# Replacements in a nanobody against an HTH iclR-type domain

The target is an HTH iclR-type domain-containing protein from a Chloroflexota bacterium.

Target sequence: MPLKYAEQVLGALGPGERRSASEISAELGLPLRPVYRTLTALYSQRLVNRDVSRGRRPALWWRPDVR

Starting nanobody: QVQLVESGGGSVQPGESLRLSCQASGRTFSDMTMAWYRQAPGKQRELVARISTTGRTYYGDSAWGRFTISRDNTRNTVYLQMTSLNVEDTAVYYCNGLLRSGGDDIRVDDYWGRGTQVTVSS

All structures and binding changes here are computed from predicted interfaces, not measured.

## D109L+D110E

What happens when neighbouring aspartates in CDR3 become leucine and glutamate?

Predicted binding is much weaker than for the starting design, which remains the incumbent. Binder D110 forms a salt bridge with target R63 and rests against P15, while D109 has no consistent partner. The candidate cannot be placed reliably. Glutamate may be too long for the bridge, but the leucine could also be responsible.

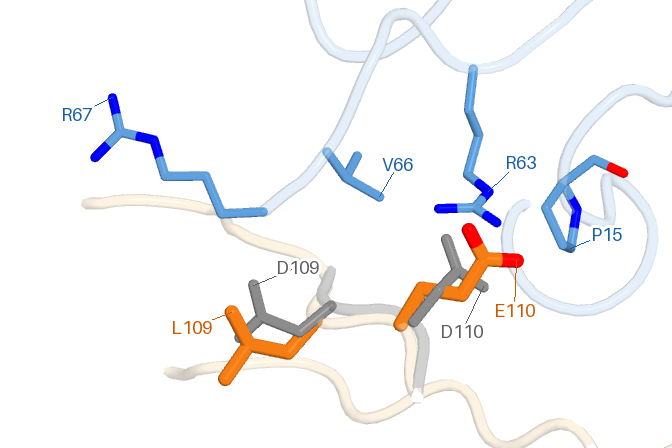
D109L+D110E overlaid on the incumbent's pose near target P15 and R63, with old side chains gray, new ones orange and target residues blue. Dashes in these pictures mark polar contacts in a single prediction; the text goes by what most predictions agree on, which may be fewer bonds.

## T33L+Y58R

How does leucine in CDR1 fare alongside arginine in CDR2?

The candidate ranks worse, and its pose is uncertain. In the incumbent, T33 only grazes target G11, whereas Y58 lies against target E27 and hydrogen-bonds to R19. An arginine there might be repelled by R19, although the replacements cannot be judged separately.

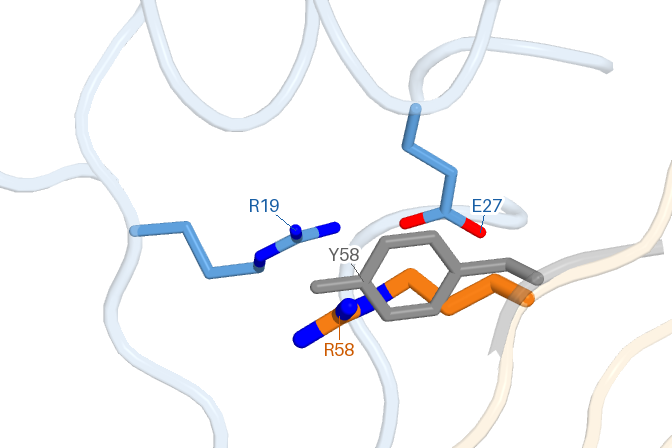
Y58R beside target R19 and E27.

## R107Y

Does an aromatic ring in place of this CDR3 arginine matter?

Predicted affinity is far lower, and no dependable pose emerges. Binder R107 has no lasting contact with the target, so the contacts do not explain the loss.

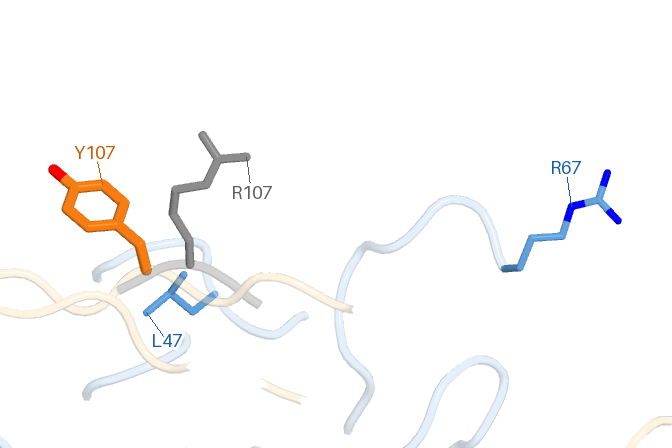
R107Y with target L47 and R67.

## I106L

What follows from exchanging a CDR3 isoleucine for its isomer?

The candidate underperforms heavily in silico. Binder I106 sits against target L47, and the leucine version has no trustworthy placement. Size and hydrophobicity hardly change, which suggests that shape matters: isoleucine branches at the beta carbon, next to the backbone, and leucine one carbon farther out.

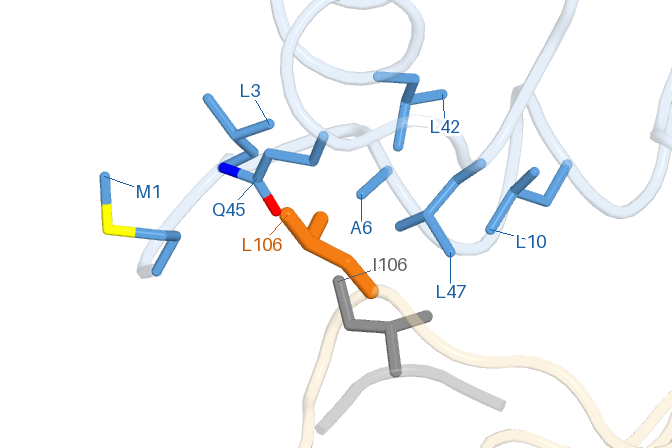
I106L among target L3, A6, L10 and L47.

## R50Y

How does the interface respond to tyrosine at this CDR2 position?

Predicted binding is sharply reduced. Binder R50 forms salt bridges with target E17 and E27, hydrogen-bonds to the G11 backbone and touches A12. The candidate's pose is unresolved, but a neutral ring cannot supply those bridges. They probably outweigh any repulsion between the arginine and nearby target R19.

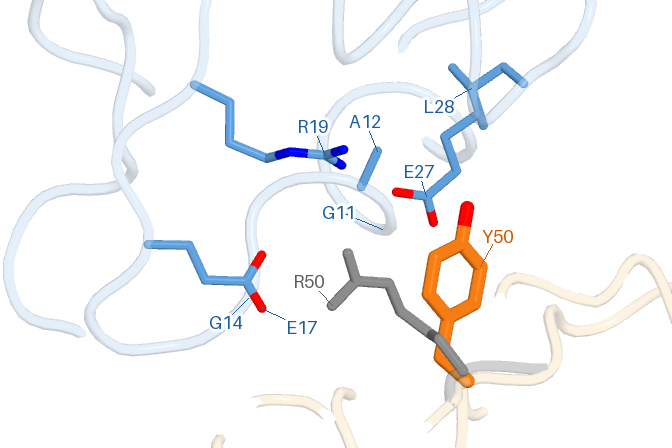
R50Y superimposed on the incumbent's pose, with target G11, E17, R19 and E27.

## R56F+Y58D

What do phenylalanine and aspartate do together in CDR2?

They rank far worse, leaving no reliable pose. The incumbent's R56 leans on target L28 and hydrogen-bonds to the backbone of E27 and L28, which a phenylalanine side chain cannot do. Aspartate at 58 removes a ring and would put negative charge near target E27. Either change could contribute.

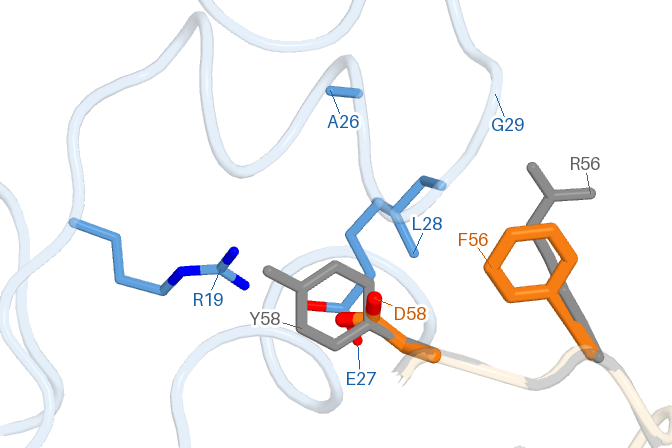
R56F+Y58D laid over the incumbent's pose near target R19, E27 and L28.

## T33N+Y58F

What comes of asparagine in CDR1 combined with phenylalanine in CDR2?

Predicted binding is stronger, and this candidate becomes the incumbent. Binder F58 still lies against target E27 but gives up the hydrogen bond to R19. N33 brushes target E7 as well as G11, and binder R56 loses its hydrogen bonds to the target backbone. These contacts do not readily account for the gain, though they suggest that the hydroxyl at 58 is dispensable.

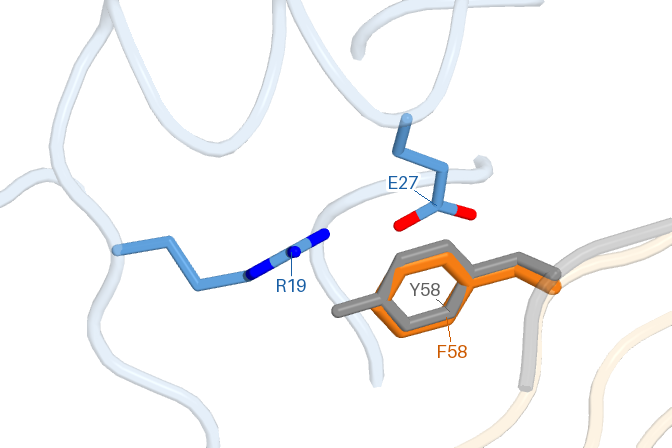
Y58F next to target R19 and E27.

## L98P+I106W

How does CDR3 fare with a proline and a tryptophan?

Predicted affinity is much lower. Before the change, binder L98 meets target R63 and binder I106 meets target L47; afterwards the complex is too uncertain to read. Proline restricts the backbone and tryptophan is much bulkier than isoleucine, so either might distort the loop's fit.

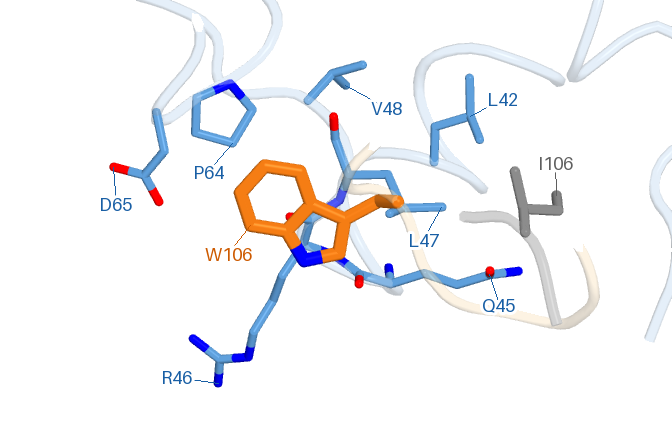
I106W set onto the incumbent's pose near target Q45, R46 and L47.

## R50Y+D110G

What if tyrosine in CDR2 is paired with glycine in CDR3?

The pair underperforms by a wide margin in silico. The salt bridges from binder R50 to target E17 and E27 disappear, as does that from D110 to target R63. Y50 keeps a hydrogen bond to the target G11 backbone and settles against G14 and P15, while G110 has no steady partner.

The nanobody shifts. Among other changes, its framework Y37 and L47 reach target V66 and P15, respectively, and its F58 leaves target E27. The new contacts apparently cannot make up for the lost charge pairing.

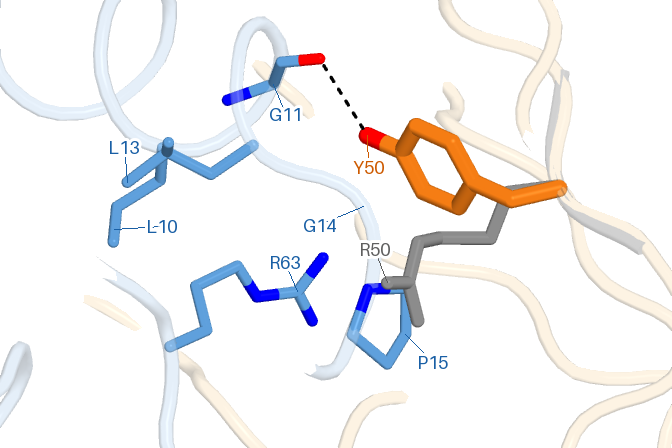
R50Y with the old binder laid onto the new pose, near target G11, G14 and P15.

## R56M+L98D

Where do methionine in CDR2 and aspartate in CDR3 leave the design?

It ranks far worse, with no convincing placement. The incumbent's R56 only skims target E27 and L28, while its L98 presses against target R63. Aspartate might seem a natural partner for that arginine, but it is short and costly to bury. That cost is a possible cause, as is the loss of charge at 56.

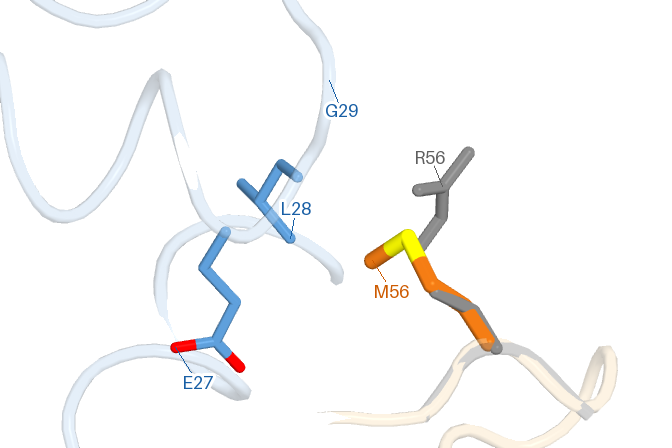
R56M overlaid on the incumbent's pose beside target E27, L28 and G29.

## I106F+D110V

What is the effect of phenylalanine and valine in CDR3?

Predicted binding is greatly reduced, and the pose is in doubt. Valine cannot reproduce the salt bridge from binder D110 to target R63, and a rigid ring may fit poorly where I106 meets target L47. Their shares of the loss are unknown.

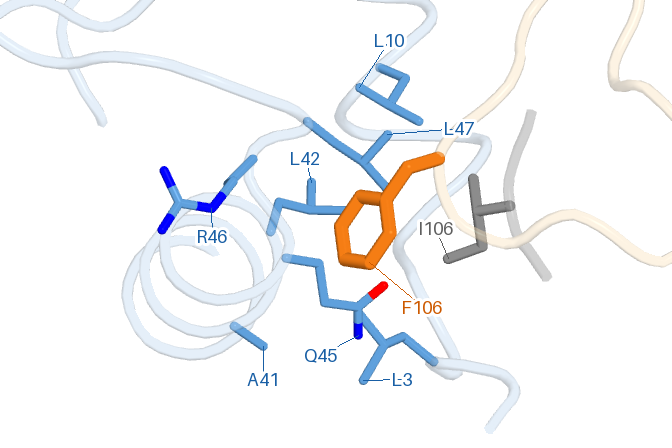
I106F placed on the incumbent's pose among target L10, Q45 and L47.

## R56K

Does it matter which positive side chain occupies this CDR2 position?

Predicted binding is essentially unchanged, so the incumbent stays. Binder R56 makes glancing contact with target E27 and L28, and lysine only with L28. Elsewhere, binder V108 gains contact with target R63. So loosely engaged a position seems to accept either residue.

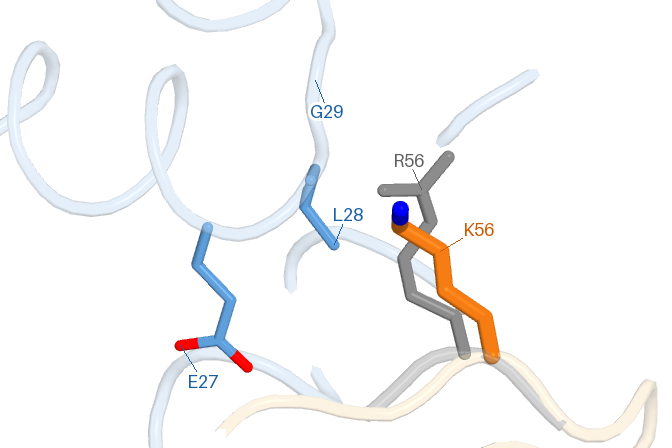
R56K near target E27, L28 and G29.

## N96Y

What happens when this CDR3 asparagine becomes tyrosine?

The candidate outperforms the incumbent in silico and takes its place. Binder Y96 preserves the contact with target P15 and adds a hydrogen bond to R63. Aromatic rings pack well against proline, and the longer side chain carries a hydroxyl farther out, which plausibly explains the gain. Binder N33 and L98 also settle against target G11 and L10, respectively, and R56 regains its bond to the target E27 backbone.

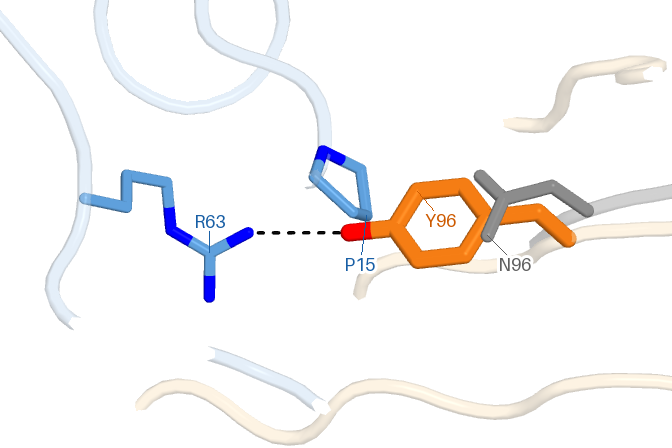
N96Y with target P15 and R63.

## R56K+R100V

How does lysine in CDR2 fare when joined by valine in CDR3?

Predicted affinity is higher, and both replacements are carried forward. Binder R100 lies against target E7, whereas V100 touches both E7 and the nonpolar L10. K56 loses the bond to the target E27 backbone and merely grazes L28. Binder T53 now hydrogen-bonds to target E7, and I106 adds contact with target A6 and a bond from its own backbone to Q45. Binder Y37 loses its bond to target E17.

Because R56K alone is neutral on an earlier incumbent, valine is the likelier source of the gain, perhaps by letting CDR3 sit closer to the target helix.

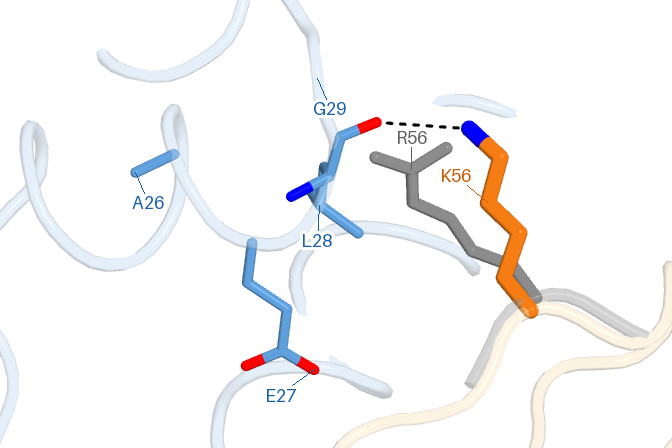
R56K alongside target A26, E27 and L28.

## V100L+I106T

What do leucine and threonine make of these CDR3 positions?

Predicted binding is weaker. Binder L100 touches target A6 and E7 but loses L10. T106 hydrogen-bonds to target Q45 and keeps L47, yet lacks isoleucine's contacts with M1, L3 and A6. The lost nonpolar packing probably outweighs new hydrogen bonds from binder Y37 to target E17 and from binder W112 to the target R67 backbone.

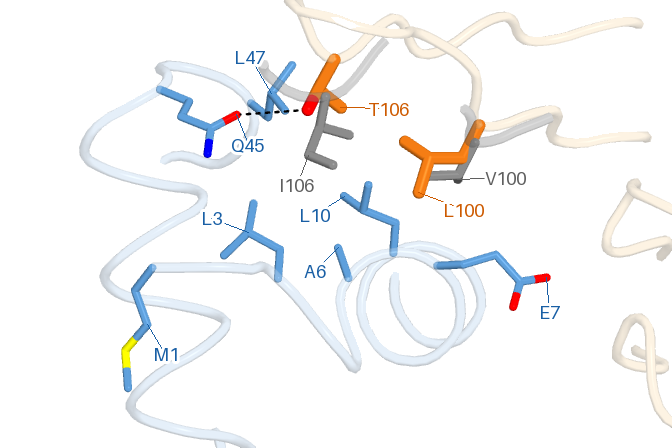
V100L+I106T among target L3, A6, E7, L10, Q45 and L47.

## R50Y+S101W

What results from tyrosine in CDR2 together with tryptophan in CDR3?

The candidate ranks far worse. Binder Y50 simply rests on target G11, without arginine's salt bridges to E17 and E27 or its bonds to the G11 and A12 backbone. W101, like the serine before it, scarcely reaches target L3. Binder I106 gains packing against target Q45, while N33 leaves target G11. Given the result for R50Y alone, losing the arginine is probably the main cause.

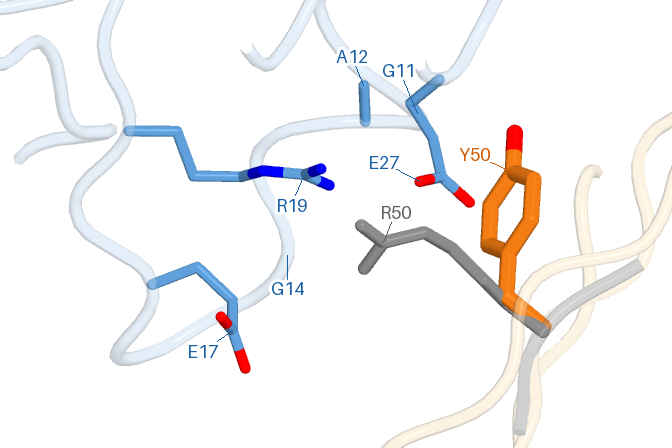
R50Y near target G11, A12, E17 and E27.

## Y96F+L98H

How do phenylalanine and histidine compare with the incumbent's CDR3 residues?

Predicted binding is reduced. Binder F96 stays against target P15 but has no hydroxyl to bond with R63. H98 keeps the contact with target L10, though it is more polar than leucine. Binder V108 loses target L47, and Y37 recovers its bond to target E17. The missing hydroxyl, the added polarity or both may be responsible.

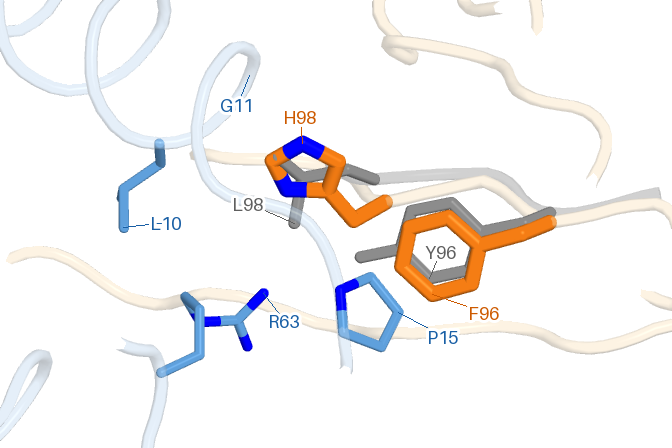
Y96F+L98H with target L10, P15 and R63.

## T33N+R56K+Y58F+N96Y+R100V

The last incumbent is the best design overall. It ranks far better than the start, and its interface is predicted with confidence.

Final nanobody: QVQLVESGGGSVQPGESLRLSCQASGRTFSDMNMAWYRQAPGKQRELVARISTTGKTFYGDSAWGRFTISRDNTRNTVYLQMTSLNVEDTAVYYCYGLLVSGGDDIRVDDYWGRGTQVTVSS

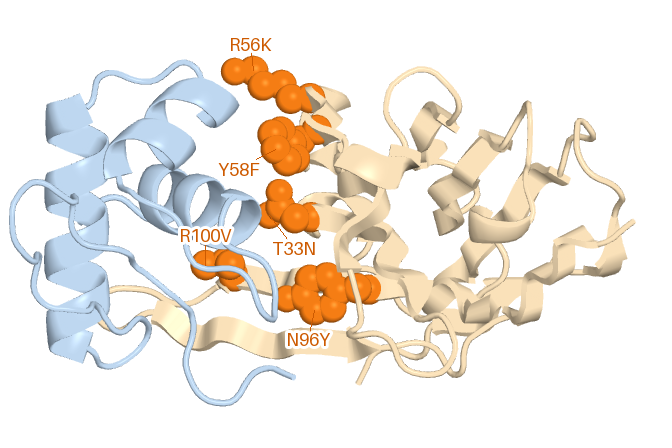
The whole final complex, with the target pale blue, the binder pale orange and side chains that differ from the start as orange spheres.

## What this target wants from a binder

The predictions favor charged anchors: arginine at binder position 50, facing target E17 and E27, and aspartate at 110, facing target R63. They also favor tyrosine at 96, which reaches both target P15 and R63, while framework Y37 and W112 add aromatic packing around that proline.

Aliphatic CDR3 residues suit the target's nonpolar surface in these models. Binder L98 and V100 cover target L10, V108 meets target L47, and I106 spans target M1, L3, A6 and L47. Phenylalanine at 58 and asparagine at 33 are favored as a pair, and position 56 accepts arginine or lysine.

The predictions argue against tyrosine at 50 or 107, and against even leucine at 106. Charge at 58, proline or polar residues at 98, and replacing D110 also look unfavorable, although that evidence comes only from paired replacements.